# A nanobody against a CBS domain-containing protein

A lone tyrosine, set in a loop, was the only aromatic residue in the site on this target, a CBS domain-containing protein from Sulfolobaceae. The site also offered strand backbone, aliphatic side chains and polar loops.

Target sequence: MKLKEIIQSRDPLTINYNYKIKDALELMRKGNTNFPLVVNDKNEIVGIVTQRVITRALGGNANLDTKIADIMIKTVITVSGNEELLDVFILMAKNNVNHLVVTDPKGKAVGVVSLRDVLYAIQRECEVE

Starting nanobody: QVQLVESGGGLVQAGGSLRLSCAASGSSISSYRIGWYRQAPGKQRELVAVISSLGSTEYADSVEGRSTISSDNAKNTVYLQLSSLKPEDTAVYYCNARSLIVTYDNPSPDYWGQGTQVTVSS

This is the structural model for those sequences.
């Protein structure tokens, strides 16, 4: 099974890195997504923000007016949607990452996947006869 | 940082074959997505073939069935074998390396070679 087969949409939700935590929470609520992509003013991907990242930041020194750029995951691994799920799992484990950005052959982001999403898809494939 | 040098271009008759080489220095090709692109006069640059750091390959429709992209990690080199060449394949061919890792400080980690000319005569 290829990675592109488990991604939801070709148009992932994005938020500008200068937006605040409160804006990200609203986007995640309206968009029904847990990990929007963070972009800069040139619309380049500069990070990922997740509910867990936000919760951890708010439990520390951050507040709802804190900028996303200050709390986001700033190192992002990108991977082609044509990769096999097992190879993606190994890549994520080797790099100790819980999220990665999925791209099309031209390098355009088409989604974000979590380690949980990958493991769940592998498990379901093993259960199908 | 990776530096890329293309070679292997030249003049070839239609129906012939060429092997293009992309020699990398400064970093291992195993850490990059390596792509071959081409640009014909008056046209936009287009993807020809790509090999991922995980070894998967993809080809543009225009060259599928008559091209093979491969890597030799020991020589730190990626090859594009083109066969059954047509005049339409005439272009400057460029090698591109894109790091898998995108950071806040380096959000567009693309590296390009200078290009190698391929000319296919009828």
């Amino acid at each position: 099974m290829k990675l592109k087969e488990i991604i939801q949409s070709r148009d992932p939700l994005t938020i500008n890195y200068n937006y605040k935590i409160k804006d990200a929470l609203e986007l995640m609520r309206k968009g029904n997504t847990n990990f929007p992509l963070v972009v800069n003013d040139k619309n380049e991907i500069v990070g990922i923000v997740t509910q867990r990242v936000i919760t951890r930041a708010l439990g520390g020194n951050a507040n709802l007016d804190t900028k996303i750029a200050d709390i986001m995951i700033k190192t992002v691994i990108t991977v082609s949607g044509n990769e096999e799920l097992l190879d993606v799992f190994i890549l994520m484990a080797k790099n100790n990452v819980n999220h990665l950005v999925v791209t099309d052959p031209k390098g355009k982001a088409v989604g974000v996947v979590s380690l949980r999403d990958v493991l769940y898809a592998i498990q379901r494939e093993c259960e199908v006869e | 940082q990776v530096q890329l040098v293309e070679s292997g271009g030249g003049l070839v008759q239609a129906g012939g074959s060429l092997r293009l080489s992309c020699a990398a220095s400064g970093s291992s090709i195993s850490s990059y997505r390596i792509g071959w692109y081409r640009q014909a006069p008056g046209k936009q640059r287009e993807l020809v073939a790509v090999i991922s750091s995980l070894g998967s390959t993809e080809y543009a429709d225009s060259v599928e069935g008559r091209s093979t992209i491969s890597s030799d990690n020991a020589k730190n080199t990626v090859y594009l074998q083109l066969s059954s060449l047509k005049p339409e394949d005439t272009a400057v061919y460029y090698c591109n390396a894109r790091s898998l890792i995108v950071t806040y400080d380096n959000p567009s980690p693309d590296y390009w070679g200078q290009g190698t000319q391929v000319t296919v005569s009828s």

Residues are numbered sequentially along each chain, not by an antibody scheme. Every structure and every effect on binding described here came from computation rather than measurement.

In the starting model, binder CDR3 residues L100, V102 and Y104 made backbone hydrogen bonds with target T78, V76 and K74, like paired β-strands. CDR2 faced target N82 and E83. Each mutant was made from, and compared with, the incumbent, the best design so far.

## 1. L54A and T103S

Together, L54A and T103S were predicted to be severely damaging. In CDR2, L54 had rested against target E83 and D87, while T103 in CDR3 only grazed target K74 and T75. The mutant could not be placed reliably. Lost leucine packing was a plausible cause, though neither mutation was tested alone.

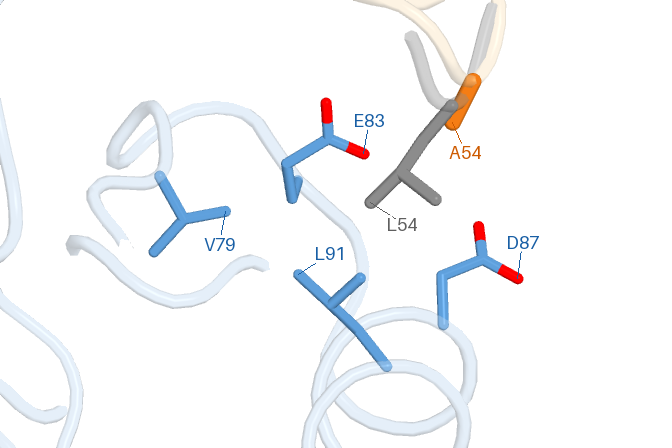
L54A is shown near target V79, E83, D87 and L91, with the old side chain gray, the new one orange and target residues blue. Each close-up shows one of several predicted models, with close polar atoms joined by dashes; the text goes by what most predictions agree on, which may be fewer bonds.

## 2. Y104M and S108W

The CDR3 pair Y104M and S108W was also predicted to be highly damaging, and gave no dependable binding geometry. Binder Y104 had lain against target Y17, V46, M72 and K74, and binder S108 had hydrogen-bonded to target E44. Either losing the flat ring or replacing a small polar group with a bulky one could have been responsible.

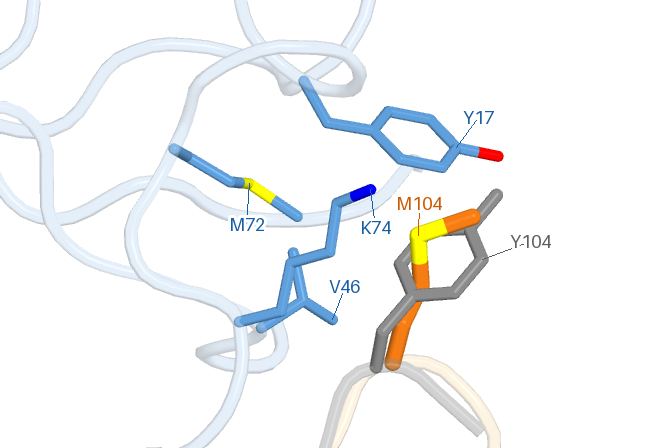
Y104M is shown with target Y17, V46, M72 and K74.

## 3. S31G and Y104F

The prediction for S31G with Y104F was that they were tolerated, with no gain, so the incumbent stayed. Position 31 in CDR1 had no consistent target contact before or after. Binder F104 kept the backbone bond to target K74 and the packing with Y17, V46 and M72, suggesting that the hydroxyl was dispensable. Its packing against target K74 disappeared, as did that of framework L47 against target P105.

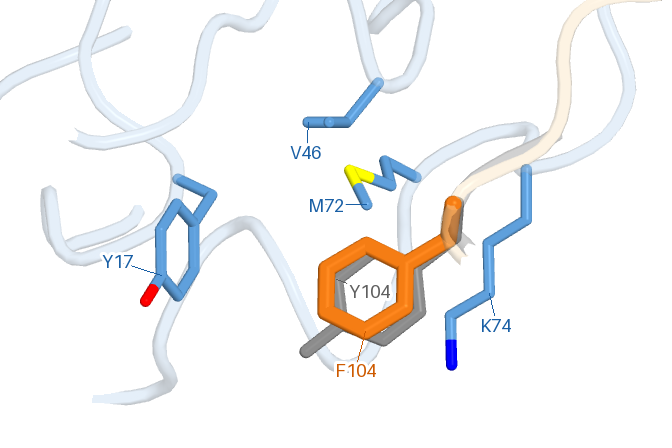
Y104F is shown beside target Y17, V46, M72 and K74.

## 4. L100E and V102I

Combining L100E with V102I was predicted to be advantageous, and this mutant became the incumbent. Both CDR3 positions kept their backbone bonds, to target T78 and V76 respectively. Isoleucine, one carbon larger than valine and similarly suited to strands, added packing against target I45 and T78. That offered a likely explanation, but a contribution from the glutamate could not be excluded.

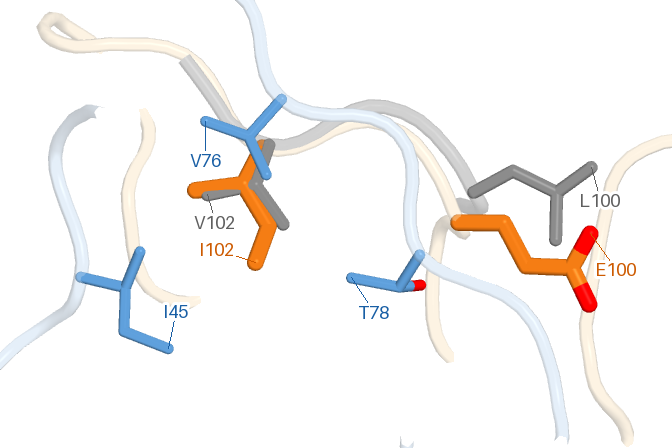
V102I and L100E are shown with target I45, V76 and T78.

## 5. S52Y and P107Q

A damaging effect was predicted for S52Y with P107Q. In CDR2, position 52 exchanged a hydrogen bond to target E83 for packing against target S80. In CDR3, proline had sat against target E44 and V46, whereas glutamine only brushed these and N40. A new hydrogen bond from binder E58 to target S80 apparently did not compensate.

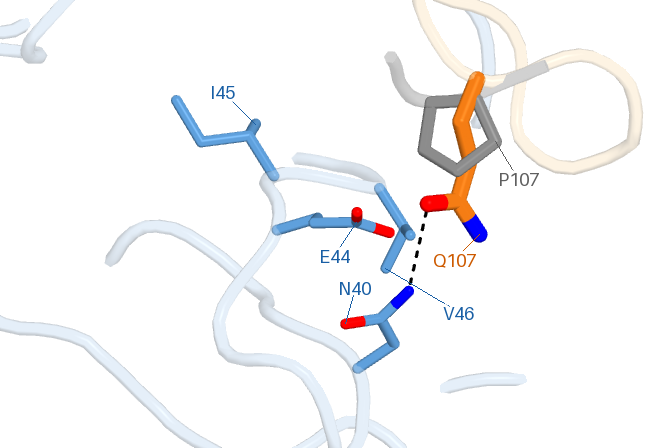
P107Q is shown near target N40, E44, I45 and V46.

## 6. T103E

On its own, T103E was predicted to be tolerated, leaving the incumbent in place. Threonine had only skimmed target K74 and T75, while glutamate packed against T75 and hydrogen-bonded to it. The extra contacts brought no evident benefit, perhaps because polar groups must give up bonds to water to make them.

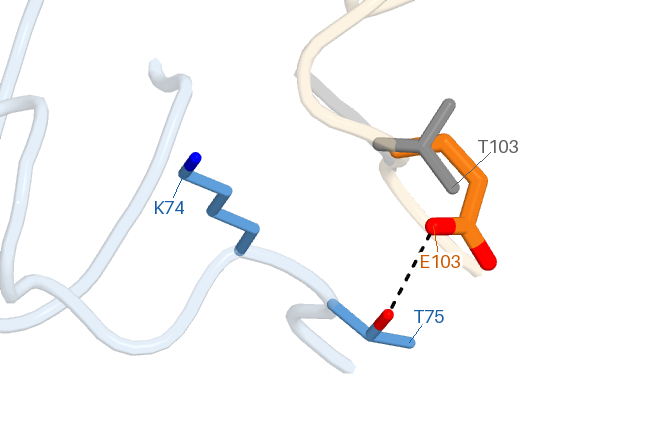
T103E is shown with target K74 and T75.

## 7. S52Y and P107R

Paired with P107R, S52Y was again predicted to be damaging. Binder Y52 lost the bond to target E83 and leaned on target S80, which again bonded to binder E58. Arginine replaced proline's packing with glancing contacts to target Y17, N40, E44 and V46. Since both S52Y mutants also removed the proline, the two effects could not be separated.

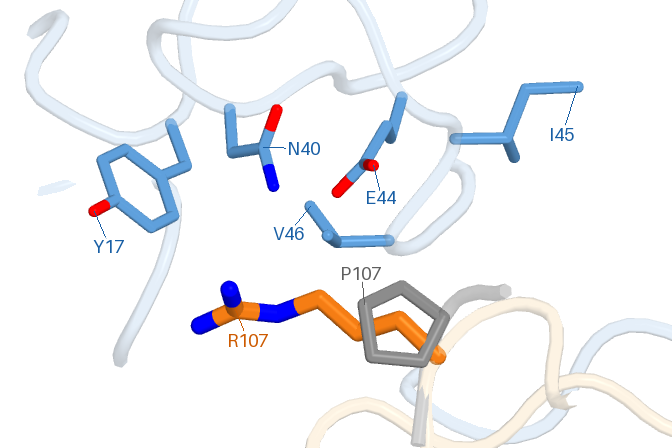
P107R is shown near target Y17, N40, E44, I45 and V46.

## 8. L54Y and T103S

The mutant carrying L54Y and T103S had a strongly damaging predicted outcome. Binder position 54 moved from target E83 to L91 in a helix, while S103 made only faint contacts. Binder S52 lost its bond to target E83, and binder E58 its packing against target P105. The larger ring may have displaced CDR2, although T103S was again a possible contributor.

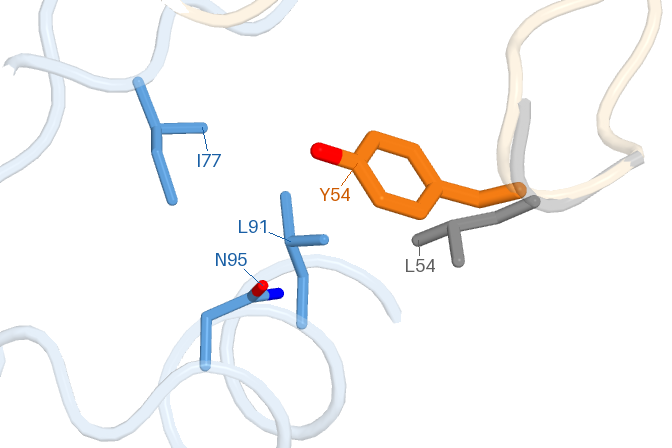
L54Y is shown with target I77, L91 and N95, with the old binder laid onto the new pose.

## 9. Y104P and S108G

Introducing Y104P and S108G was predicted to be very damaging. Binder P104 retained packing only with target K74 and lost the backbone bond, consistent with proline's restricted backbone and missing amide hydrogen. Binder G108 had no hydroxyl to offer target E44, so both positions gave up interactions.

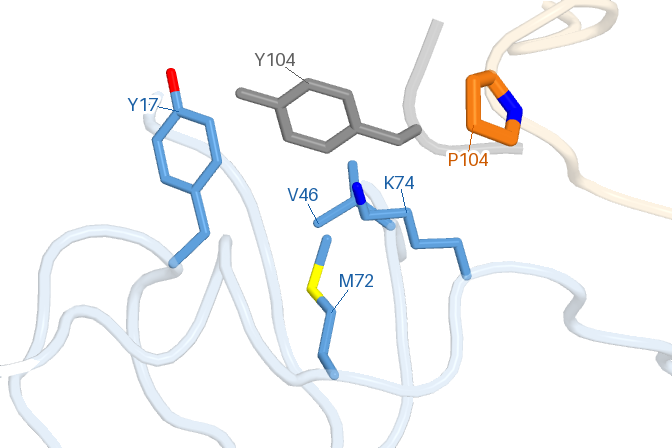
Y104P is shown beside target Y17, V46, M72 and K74.

## 10. E58V and I101F

E58V with I101F was predicted to be severely damaging, and no trustworthy complex emerged. Binder E58 had hydrogen-bonded to target N82 and packed against N82 and P105, while binder I101 lightly touched target T75, V76 and I77. Valine's side chain could not supply that bond, and phenylalanine may have crowded the paired strands.

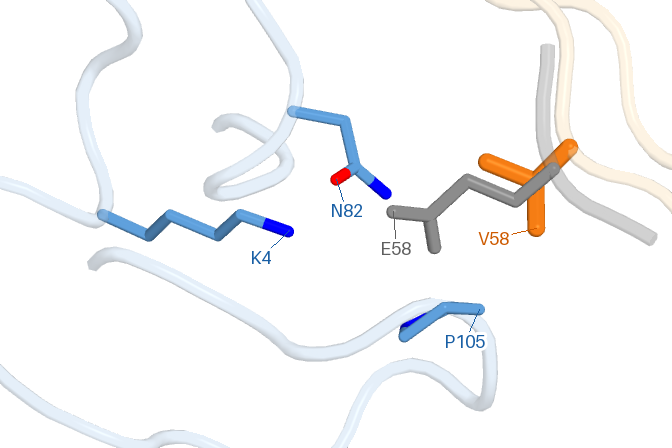
E58V is shown with target K4, N82 and P105.

## 11. T57H

T57H was predicted to be tolerated but no improvement, and it was not kept. This CDR2 threonine had been only marginally in contact with target N82, and histidine made no lasting contact, suggesting that the side chain contributed little.

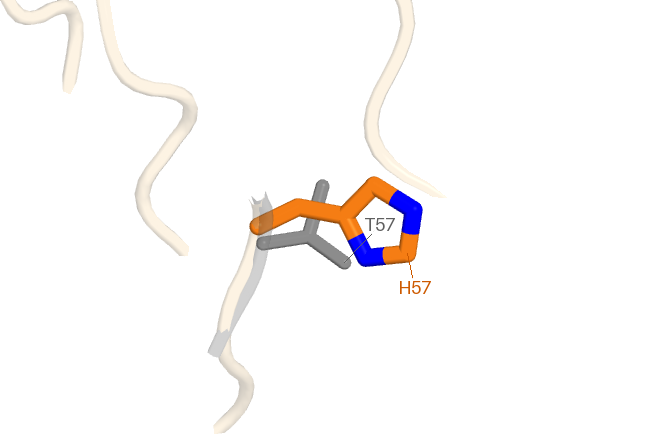
T57H is shown with no target residue close enough to be drawn.

## 12. R33L

The single mutation R33L was predicted to be advantageous and was carried forward. In CDR1, arginine had hydrogen-bonded to the backbone of target P105, whereas leucine merely grazed target P105 and G107. The contacts did not explain the gain. One possibility was that removing a positive charge near target K106 helped.

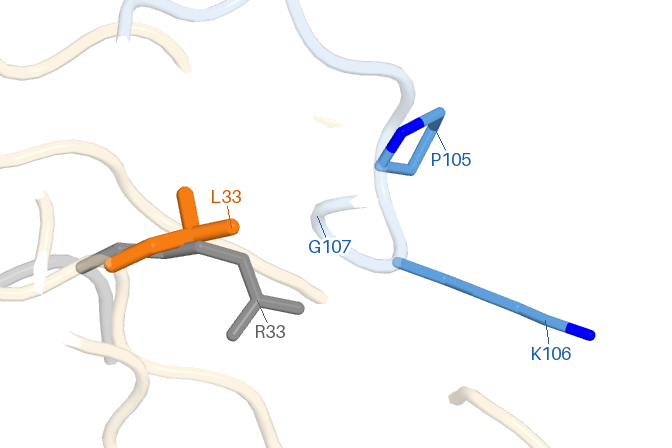
R33L is shown near target P105, K106 and G107.

## 13. L54V and Y104F

For L54V with Y104F, the predicted effect was highly damaging. The incumbent's L54 had packed against target E83 and its Y104 against the patch around target Y17, but the mutant's placement was uncertain. Because Y104F had been tolerated in mutant 3, suspicion fell on the shorter, β-branched valine, although the backgrounds differed.

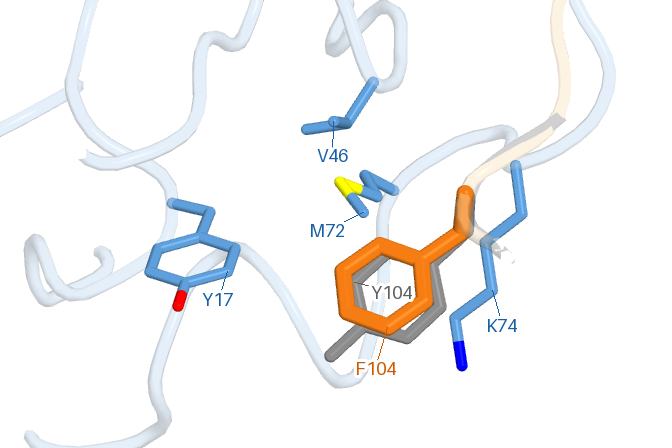
Y104F is shown with target Y17, V46, M72 and K74.

## 14. R98E

Reversing a charge with R98E was predicted to be severely damaging. This CDR3 arginine had hydrogen-bonded to the backbone of target K106 and lain against target G107. With glutamate, no reliable arrangement was found, plausibly because a carboxylate cannot donate a hydrogen bond to a backbone carbonyl.

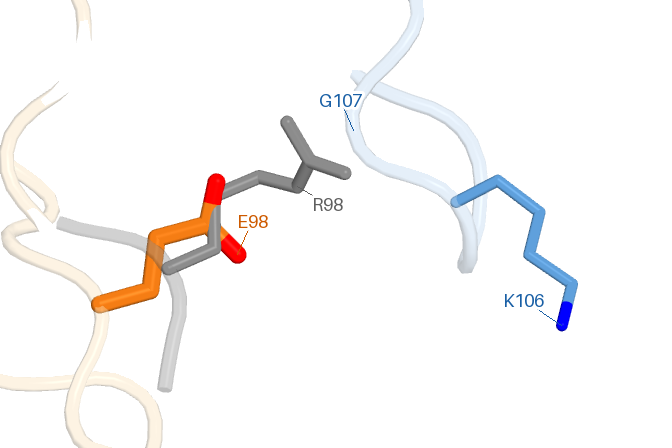
R98E is shown beside target K106 and G107.

## 15. E58D and T103E

E58D and T103E together were predicted to be advantageous, giving a new incumbent. Binder D58 kept the bond to target N82 and the packing with P105, binder E103 only skimmed target K74 and T75, and binder P107 lost its packing against target E44 and V46. The earlier neutrality of T103E hinted that the shorter aspartate helped, but the contacts did not account for the improvement.

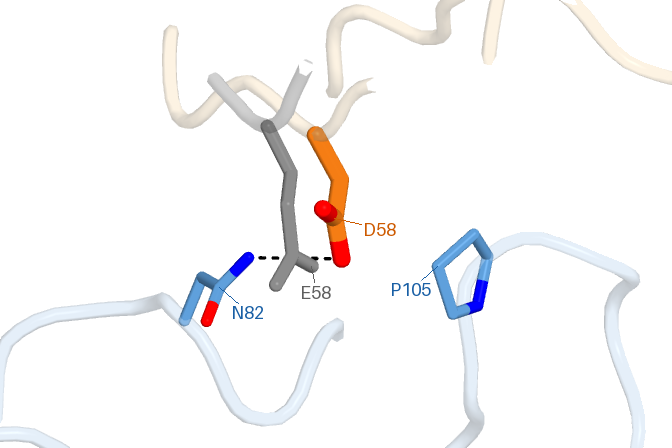
E58D is shown with target N82 and P105.

## 16. D58Q and I101F

A strongly damaging result was predicted for D58Q with I101F, and the complex could not be modelled with confidence. Binder D58 had engaged target N82 and P105, while binder I101 had scarcely met the target strand. Glutamine can still form hydrogen bonds, so the phenylalanine shared with mutant 10 was suspect. However, both mutants also removed the negative charge at position 58.

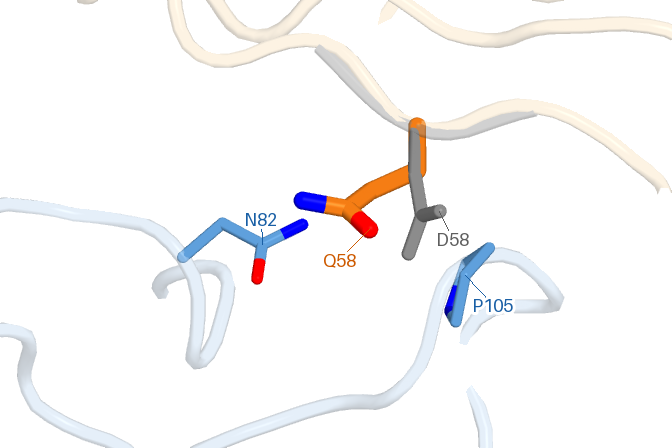
D58Q is shown near target N82 and P105, with the mutant laid onto the earlier design's pose.

## What the predictions favored

The best design was mutant 15, which carried R33L, E58D, L100E, V102I and T103E. It had a confidently modelled interface and was predicted to be far better than the starting nanobody.

Final nanobody: QVQLVESGGGLVQAGGSLRLSCAASGSSISSYLIGWYRQAPGKQRELVAVISSLGSTDYADSVEGRSTISSDNAKNTVYLQLSSLKPEDTAVYYCNARSEIIEYDNPSPDYWGQGTQVTVSS

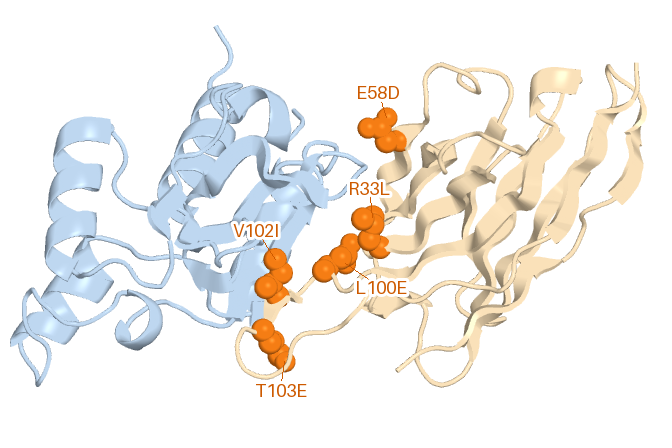
The whole final complex is shown with the target pale blue, the binder pale orange and the side chains that differ from the start as orange spheres.

The predictions favored a CDR3 whose backbone at positions 100, 102 and 104 paired with target T78, V76 and K74. Isoleucine at 102 reached target I45, an aromatic ring at 104 covered target Y17, V46 and M72, and arginine at 98 bonded to the backbone of target K106.

In CDR2, they favored serines at 52 and 56 to bond with target E83, leucine at 54 to pack against it, and an acidic residue at 58, aspartate in the best design, beside target N82 and P105. In CDR1, leucine was preferred to arginine at 33.

The clearest change to avoid was charge reversal at binder position 98. On the weaker evidence of paired mutations, the predictions also disfavored replacing binder L54 or P107, losing the aromatic ring at 104 together with S108, and placing bulky rings at 52 or 101.